Student: Which surface does this minibinder cover on its target, 5-carboxymethyl-2-hydroxymuconate isomerase from Roseobacteraceae?

The target is: MPHVVIEYAEAHLGEPAITALMQAAYEVCATSGVMQPEDVKVRAIPLRHLLLQGGAESFVHITLSLLAGRTPEQKEGHAIALRTRLTADFPDIDALSIDIRDMDPAAYKNAFGSGERGDRVLV

The starting binder is: GMTREELERDPRVVLLAAILAAAAERGKDVSALQRRFGEVVDRAERGELSDAEFQREKQALLDAYDRLQ

Backbone model:
Amino acid sequence: MPHVVIEYAEAHLGEPAITALMQAAYEVCATSGVMQPEDVKVRAIPLRHLLLQGGAESFVHITLSLLAGRTPEQKEGHAIALRTRLTADFPDIDALSIDIRDMDPAAYKNAFGSGERGDRVLV
Amino acid sequence: GMTREELERDPRVVLLAAILAAAAERGKDVSALQRRFGEVVDRAERGELSDAEFQREKQALLDAYDRLQ
């Protein structure tokens, strides 16, 4: 169950930009062929306080959390696909970084309202 | 069909290329998969694949990669 968390510098990316960034990240994940599009959850967290070096002002950090089981190569591929899309769409972000993290299936459970409980993963 | 530029930016193409390159860098023998991938991209550029066919070919390559693991 993919979770995409986007932390960004609020002062340097307005509502239209962050909305487009969320959609772009969603599209990369949804077209991957290894995530169900309906399972991809994207959220953005505005940051008011940042300390960056070298005069950098705009900032985006994406954490994509996935159930464990992918190879290091697959995780690297997901990170590169996100970076490629976002640098093309948003070339002016001073600091862009992407991290892929495993979630433990024994510890991660979800539910969808009115549906069955999510203690068994369906993909 | 898709132009070469469109293919090089397509997230499905970028993902597969990155996976296979990272596997090769780690010493895995993915040369056959890389050749198959190149053939799929070439067919897409020539207009020989619908979007649905391209997606199926991409998925077949991912499945083949998984079987090597």

Tutor: It covers the target's helix running from P72 to R85, the loop residue T71 just before it, and the end of another helix around S32. The binder uses mainly its second and fourth helices. All structures and outcomes here are computed, with no measured affinity behind them.

Student: Each candidate mutates the binder and is compared with the running best, initially the starting design. What about L15N in the second helix with K58Y in the fourth?

Tutor: The pair is predicted to weaken binding greatly. L15 lay against the target's S32, G77 and H78, and K58 hydrogen-bonded to the backbone of target S32. The candidate has no reliable placement, and neither mutation can be blamed individually.

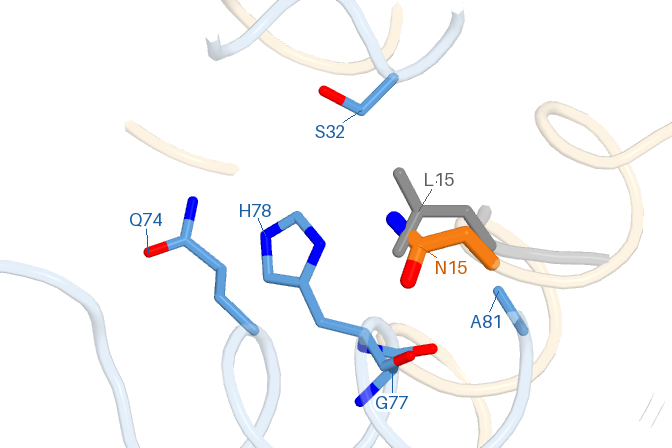
L15N overlaid on the earlier pose near target S32, G77 and H78, with the old side chain gray, the new one orange and target residues blue. Throughout, dashed lines are the polar contacts of just the one model drawn; the discussion ignores those that don't recur across predictions.

Student: And L15W with Q55H, in the fourth helix?

Tutor: By the model, this candidate is far less likely to bind. Tryptophan is much bulkier than the leucine beside target G77, while Q55 only grazed target T31. Crowding is possible, but no dependable pose emerges to show it.

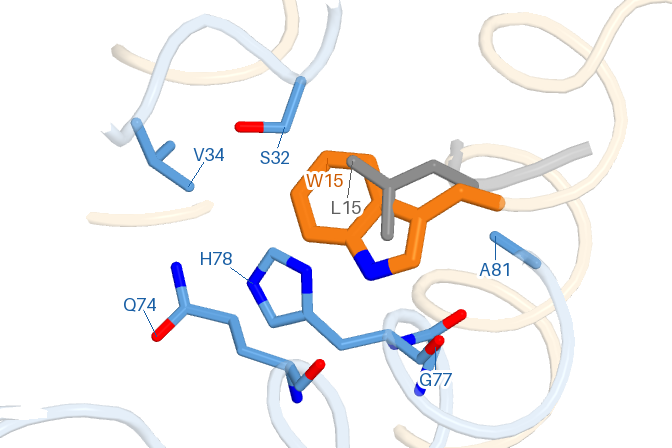
L15W overlaid on the earlier pose, with target S32, V34, G77 and H78.

Student: How do I19V and R26K, both in the second helix, fare?

Tutor: They are predicted to weaken binding sharply. I19 rested on the target's E73 and Q74, while R26 touched P72 and E73 and formed a salt bridge with E76. Both replacements keep the chemical class but shorten the reach, and the binder's position becomes uncertain.

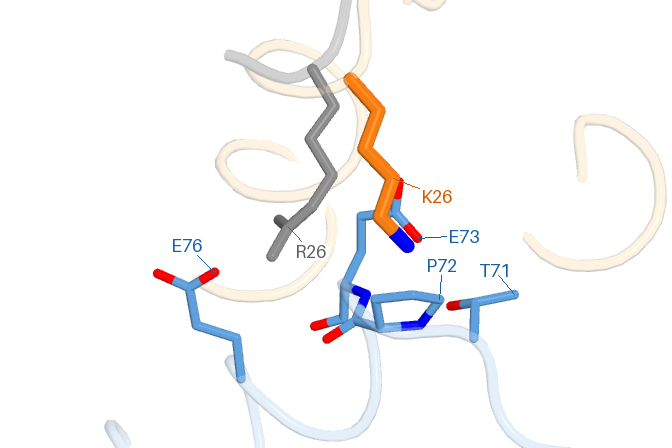
R26K overlaid on the earlier pose, with target P72, E73 and E76.

Student: What does L15F do alone?

Tutor: It leaves the binder much less likely to bind, by the model. Phenylalanine is hydrophobic like leucine, but its rigid ring may not fit beside target S32, G77 and H78 in this design. Without a trustworthy pose, that remains an inference.

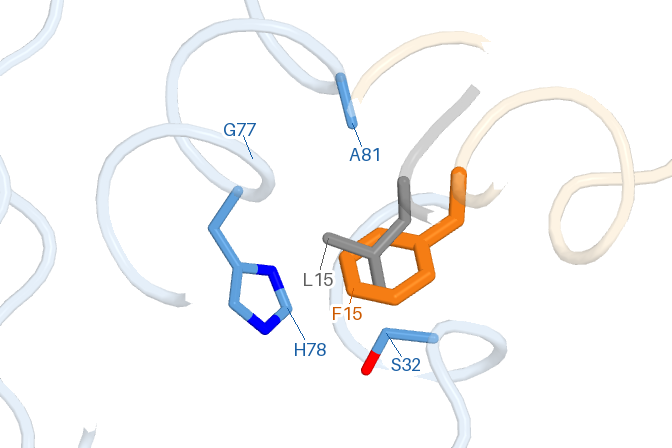
L15F with target S32, G77, H78 and A81.

Student: What about Y65Q, in the fourth helix?

Tutor: Binding is predicted to weaken greatly. Y65 hydrogen-bonded to the target's T71 and E73 and lay against E73 and Q74. Glutamine can hydrogen-bond too, yet no clear pose forms, suggesting that tyrosine's length or broad ring matters.

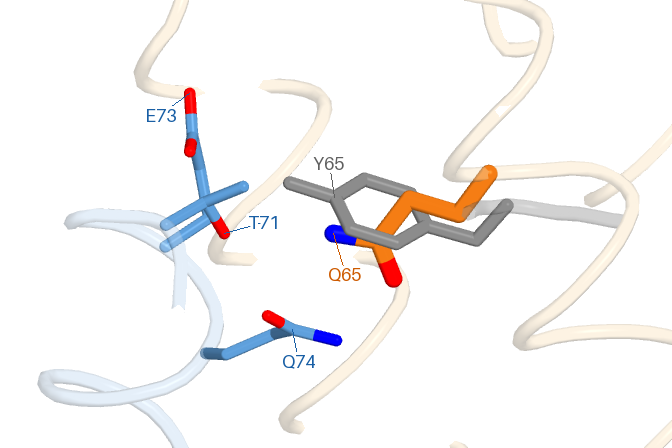
Y65Q overlaid on the earlier pose, with target T71, E73 and Q74.

Student: And I19V by itself?

Tutor: This too is far less likely to bind, by the model. Valine has one carbon fewer to offer target E73 and Q74, and the binder finds no convincing placement. So I19V is enough for a large setback in the starting design, and the earlier pair says little about R26K.

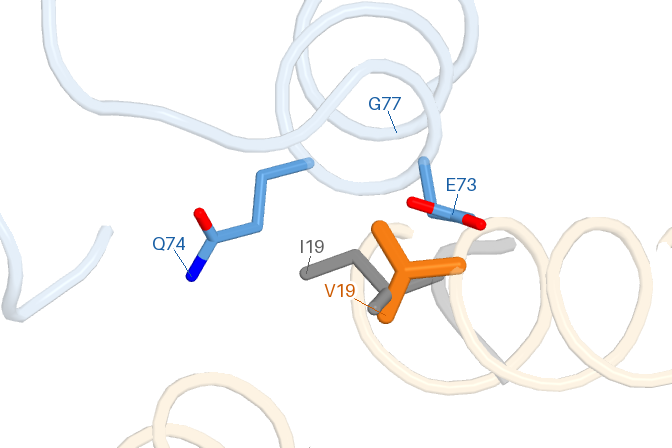
I19V overlaid on the earlier pose, with target E73, Q74 and G77.

Student: What happens with A22P, in the second helix?

Tutor: Proline is predicted to weaken binding severely. A22 sat against target E73 and E76, and the pose is now unresolved. Proline lacks the backbone hydrogen that a helix uses for bonding, so it may distort the binder.

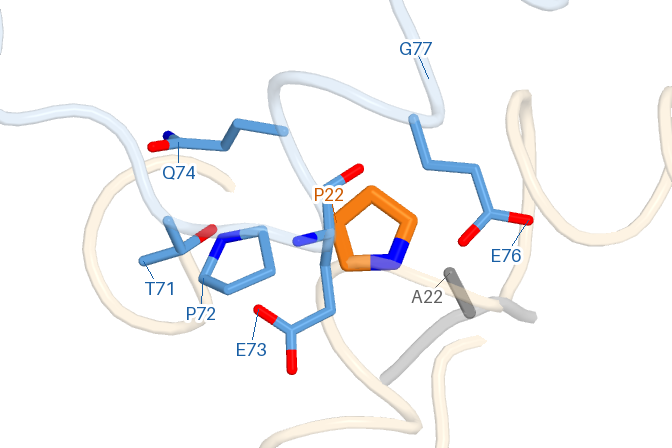
A22P overlaid on the earlier pose, with target E73, E76 and G77.

Student: How about K58H?

Tutor: It is predicted to strengthen binding, and becomes the running best. Histidine keeps lysine's hydrogen bond to the backbone of target S32, perhaps with less flexibility to give up. Elsewhere, binder L62 meets target G33, and binder R26 gains a salt bridge with target E73 while leaving P72.

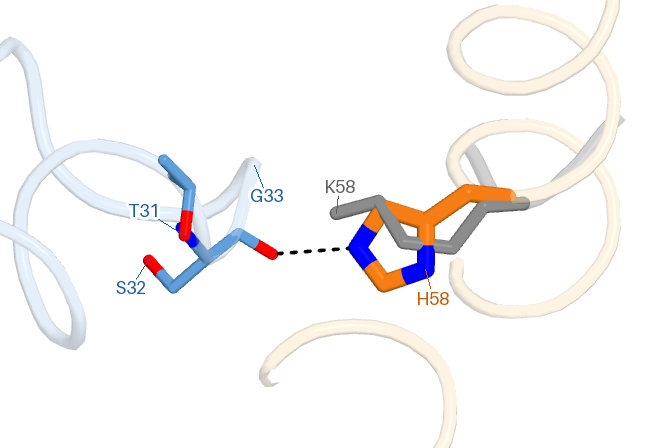
K58H with target T31, S32 and G33.

Student: With H58 carried forward, what do A22R and R26W do?

Tutor: Together they make the design far less likely to bind, by the model. A22 touched target E73, and R26 paired with both E73 and E76. Arginine at 22 might seem to replace the charge that tryptophan removes, but no credible pose results, and either mutation could be responsible.

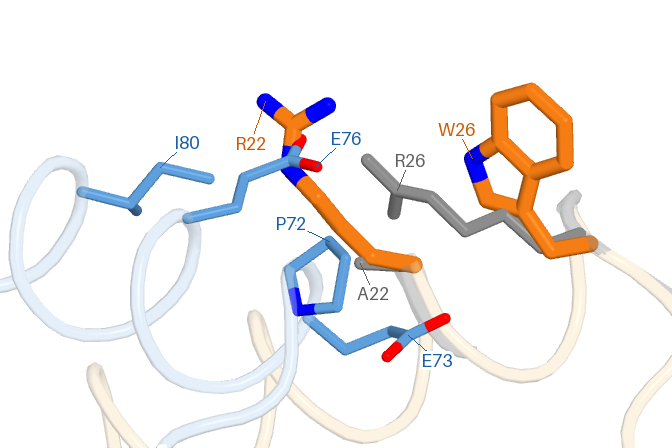
R26W and A22R overlaid on the earlier pose, with target P72, E73, E76 and I80.

Student: What about L15E?

Tutor: It is predicted to weaken binding markedly. The binder has no settled position once the leucine against target S32, G77 and H78 is replaced. Burying a negative charge there is probably costly.

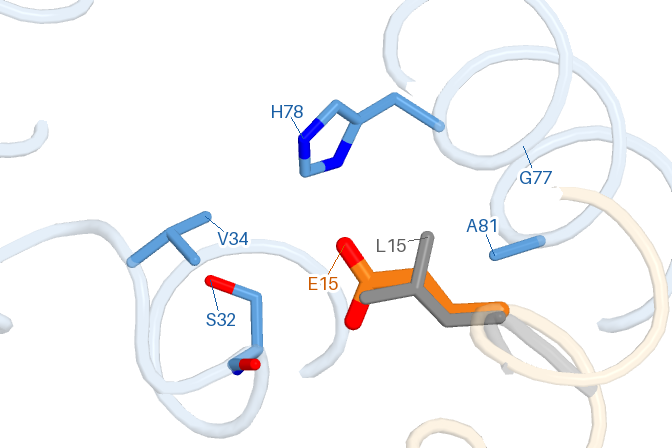
L15E overlaid on the earlier pose, with target S32, G77 and H78.

Student: And L15Y with A23F, also in the second helix?

Tutor: By the model, the pair is much less likely to bind. Y15 keeps target G77 and H78, trades S32 for Q74 and hydrogen-bonds to H78. F23 merely brushes target E73, as alanine did. However, salt bridges from binder R26 to target E76 and from binder K28 to target E73 disappear, which may outweigh the new bond. The two mutations' effects cannot be separated.

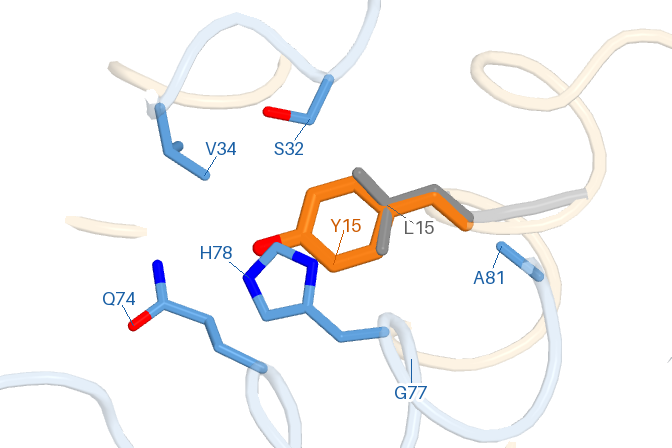
L15Y with target Q74, G77 and H78.

Student: What does R12F do, early in the second helix?

Tutor: A large weakening of binding is predicted. Phenylalanine rests on target T31, which arginine only skimmed, and binder R26 regains target P72. But binder H58 loses its hydrogen bond to target S32, so the added contact may come at the expense of a more useful one.

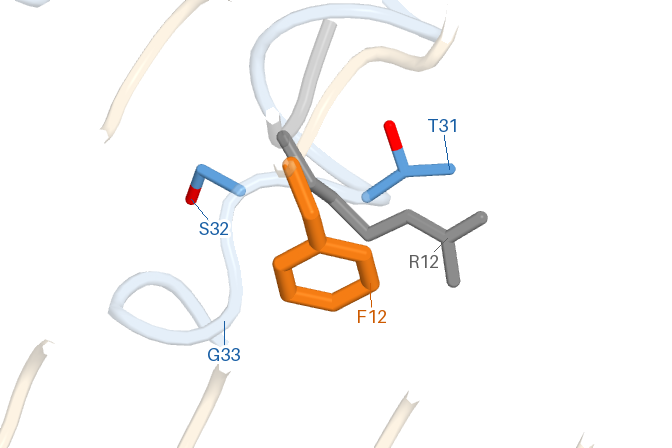
R12F with target T31, S32 and G33.

Student: How does I19E fare?

Tutor: It is far less likely to bind, by the model. Isoleucine lay against target E73 and Q74, and glutamate yields no reliable pose. Placing a negative charge beside target E73 plausibly causes repulsion.

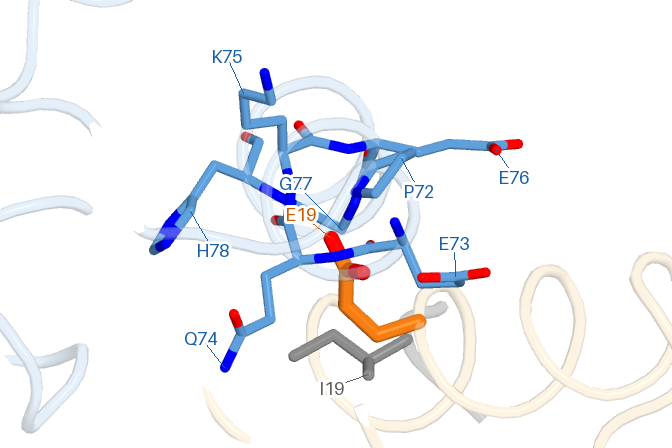
I19E overlaid on the earlier pose, with target E73, Q74 and E76.

Student: What about A22L?

Tutor: Leucine is predicted to strengthen binding, so it joins H58 in the running best. Alanine reached only target E73 in this background, whereas leucine also reaches E76, probably covering the glutamates' nonpolar stems. Binder Q55 gains a hydrogen bond to the backbone of target T31, and binder Q59 meets target G33. Binder E25 no longer sits close to the like-charged target E76, though binder Y65 loses its bond to target E73.

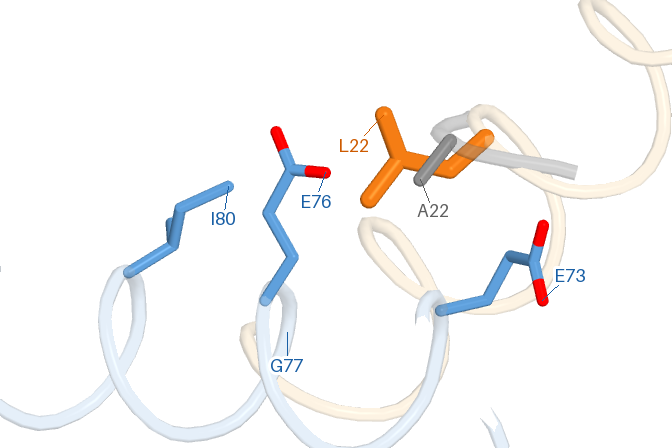
A22L with target E73, E76, G77 and I80.

Student: What if L15F and I19V are now made together?

Tutor: The design becomes more likely to bind, by the model, and both are carried forward. F15 keeps target G77 and H78, leaves S32 and reaches V34 and Q74. V19 retains target E73 and Q74, and binder Q55 settles against target T31.

Each mutation alone was strongly disfavored in the starting design. They sit one helical turn apart, so the smaller valine may make room for the ring. But H58 and L22 are also present now, and the background could matter as much as the pairing.

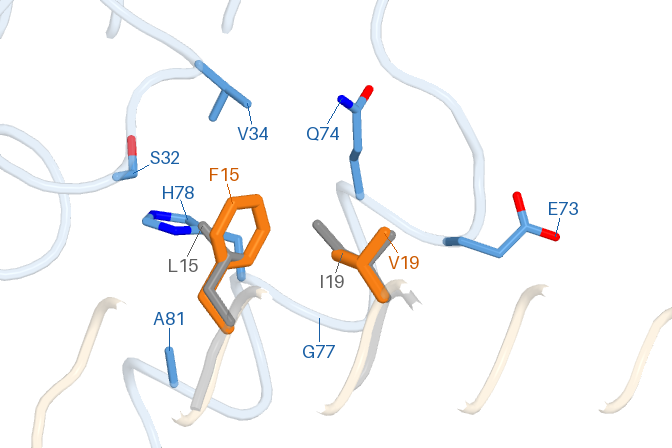
L15F and I19V with target V34, E73, Q74, G77 and H78.

Student: What does L22Y do?

Tutor: It is predicted to weaken binding greatly. Tyrosine still touches target E73 and E76, and binder Y65 regains its bond to target E73. Yet binder Q55 loses both its packing and its hydrogen bond with target T31, and binder Q59 loses a hydrogen bond to the backbone of target G33. The larger side chain may shift the binder away from that edge.

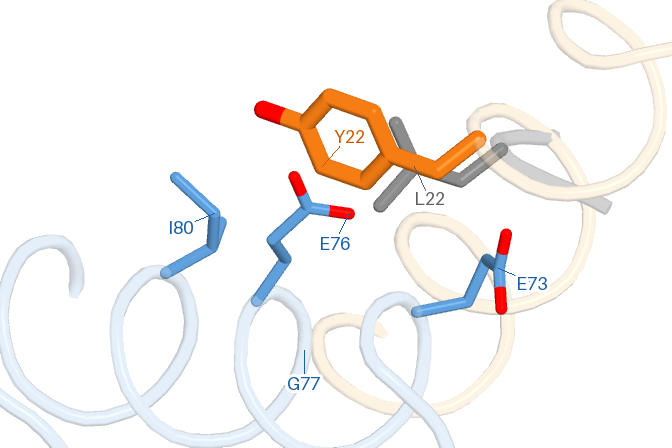
L22Y with target E73, E76 and I80.

Student: And R12K?

Tutor: Lysine makes it less likely to bind, by the model. R12 now rests on target T31, which lysine hardly reaches. Binder F15 picks up target S32, but binder Q55 loses its packing against T31. Since the charge is unchanged, arginine's length or flat tip may be what helps.

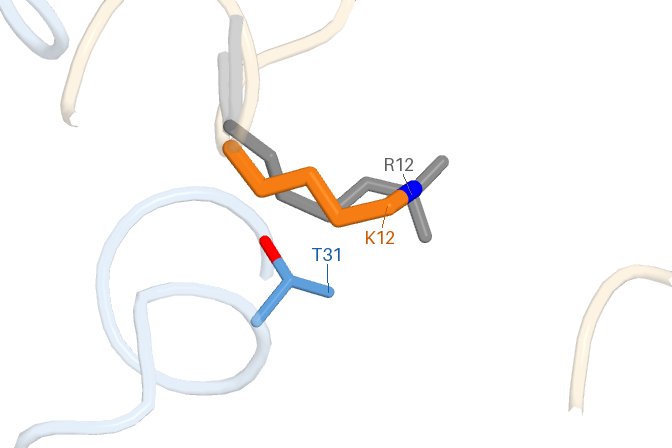
R12K with target T31.

Student: How about L22F?

Tutor: Binding is predicted to weaken, though less than with tyrosine. The ring keeps target E73 and E76 and adds I80, while binder Q55 again loses its packing against target T31. Both aromatics seem to suit this spot less well than leucine.

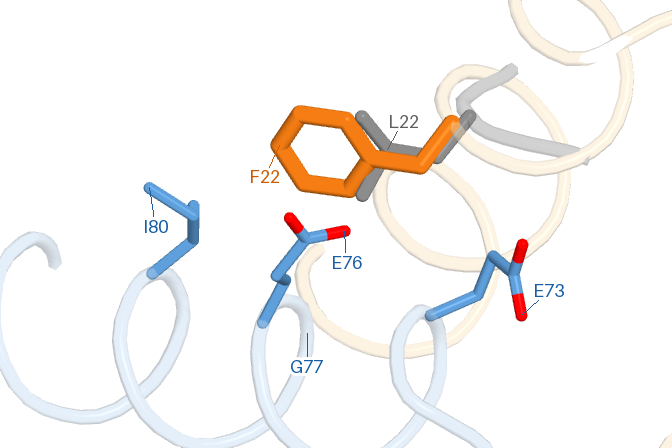
L22F with target E73, E76 and I80.

Student: What about Q69G, at the binder's C-terminus?

Tutor: By the model, it is less likely to bind. Glutamine leaned on target T71, and glycine, having no side chain, makes no lasting contact. Binder Y65 recovers its bond to target E73, but binder Q55 no longer nestles against target T31.

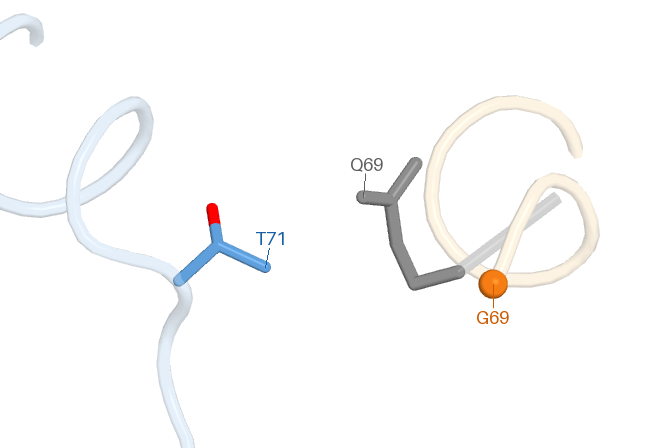
Q69G with target T71.

Student: Which design comes out best overall?

Tutor: The one carrying L15F, I19V, A22L and K58H. It has a confidently modelled interface and is predicted to bind far more strongly than the start.

Its sequence is: GMTREELERDPRVVFLAAVLALAAERGKDVSALQRRFGEVVDRAERGELSDAEFQREHQALLDAYDRLQ

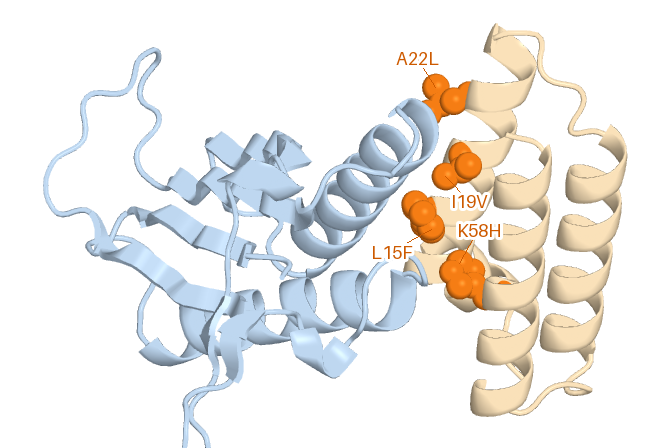
The final complex, with the target pale blue, the binder pale orange and side chains that differ from the start as orange spheres.

Student: So what does this target want from a binder?

Tutor: The predictions favor a hydrophobic stripe along the target's long helix. Binder V14 and A18 cover target I80, F15 lies over G77 and H78, V19 meets E73 and Q74, and L22 spans E73 and E76. F15 and V19 are favored only as a pair, and only shown to be so alongside L22 and H58.

Polar contacts surround that stripe. Binder R26 and K28 supply positive charge for the target's glutamates, although no candidate isolates their value. Binder Y65, D66 and Q69 engage target T71 and Q74. At the other edge, binder Q55, H58 and Q59 hydrogen-bond to the target backbone from T31 to G33, with binder R12 and L62 packed nearby.

The predictions disfavor acids at binder positions 15 and 19, proline or aromatics at 22, lysine or phenylalanine at 12, glutamine at 65 and glycine at 69. They favor added bulk only where the surrounding hydrogen bonds and salt bridges largely survive it.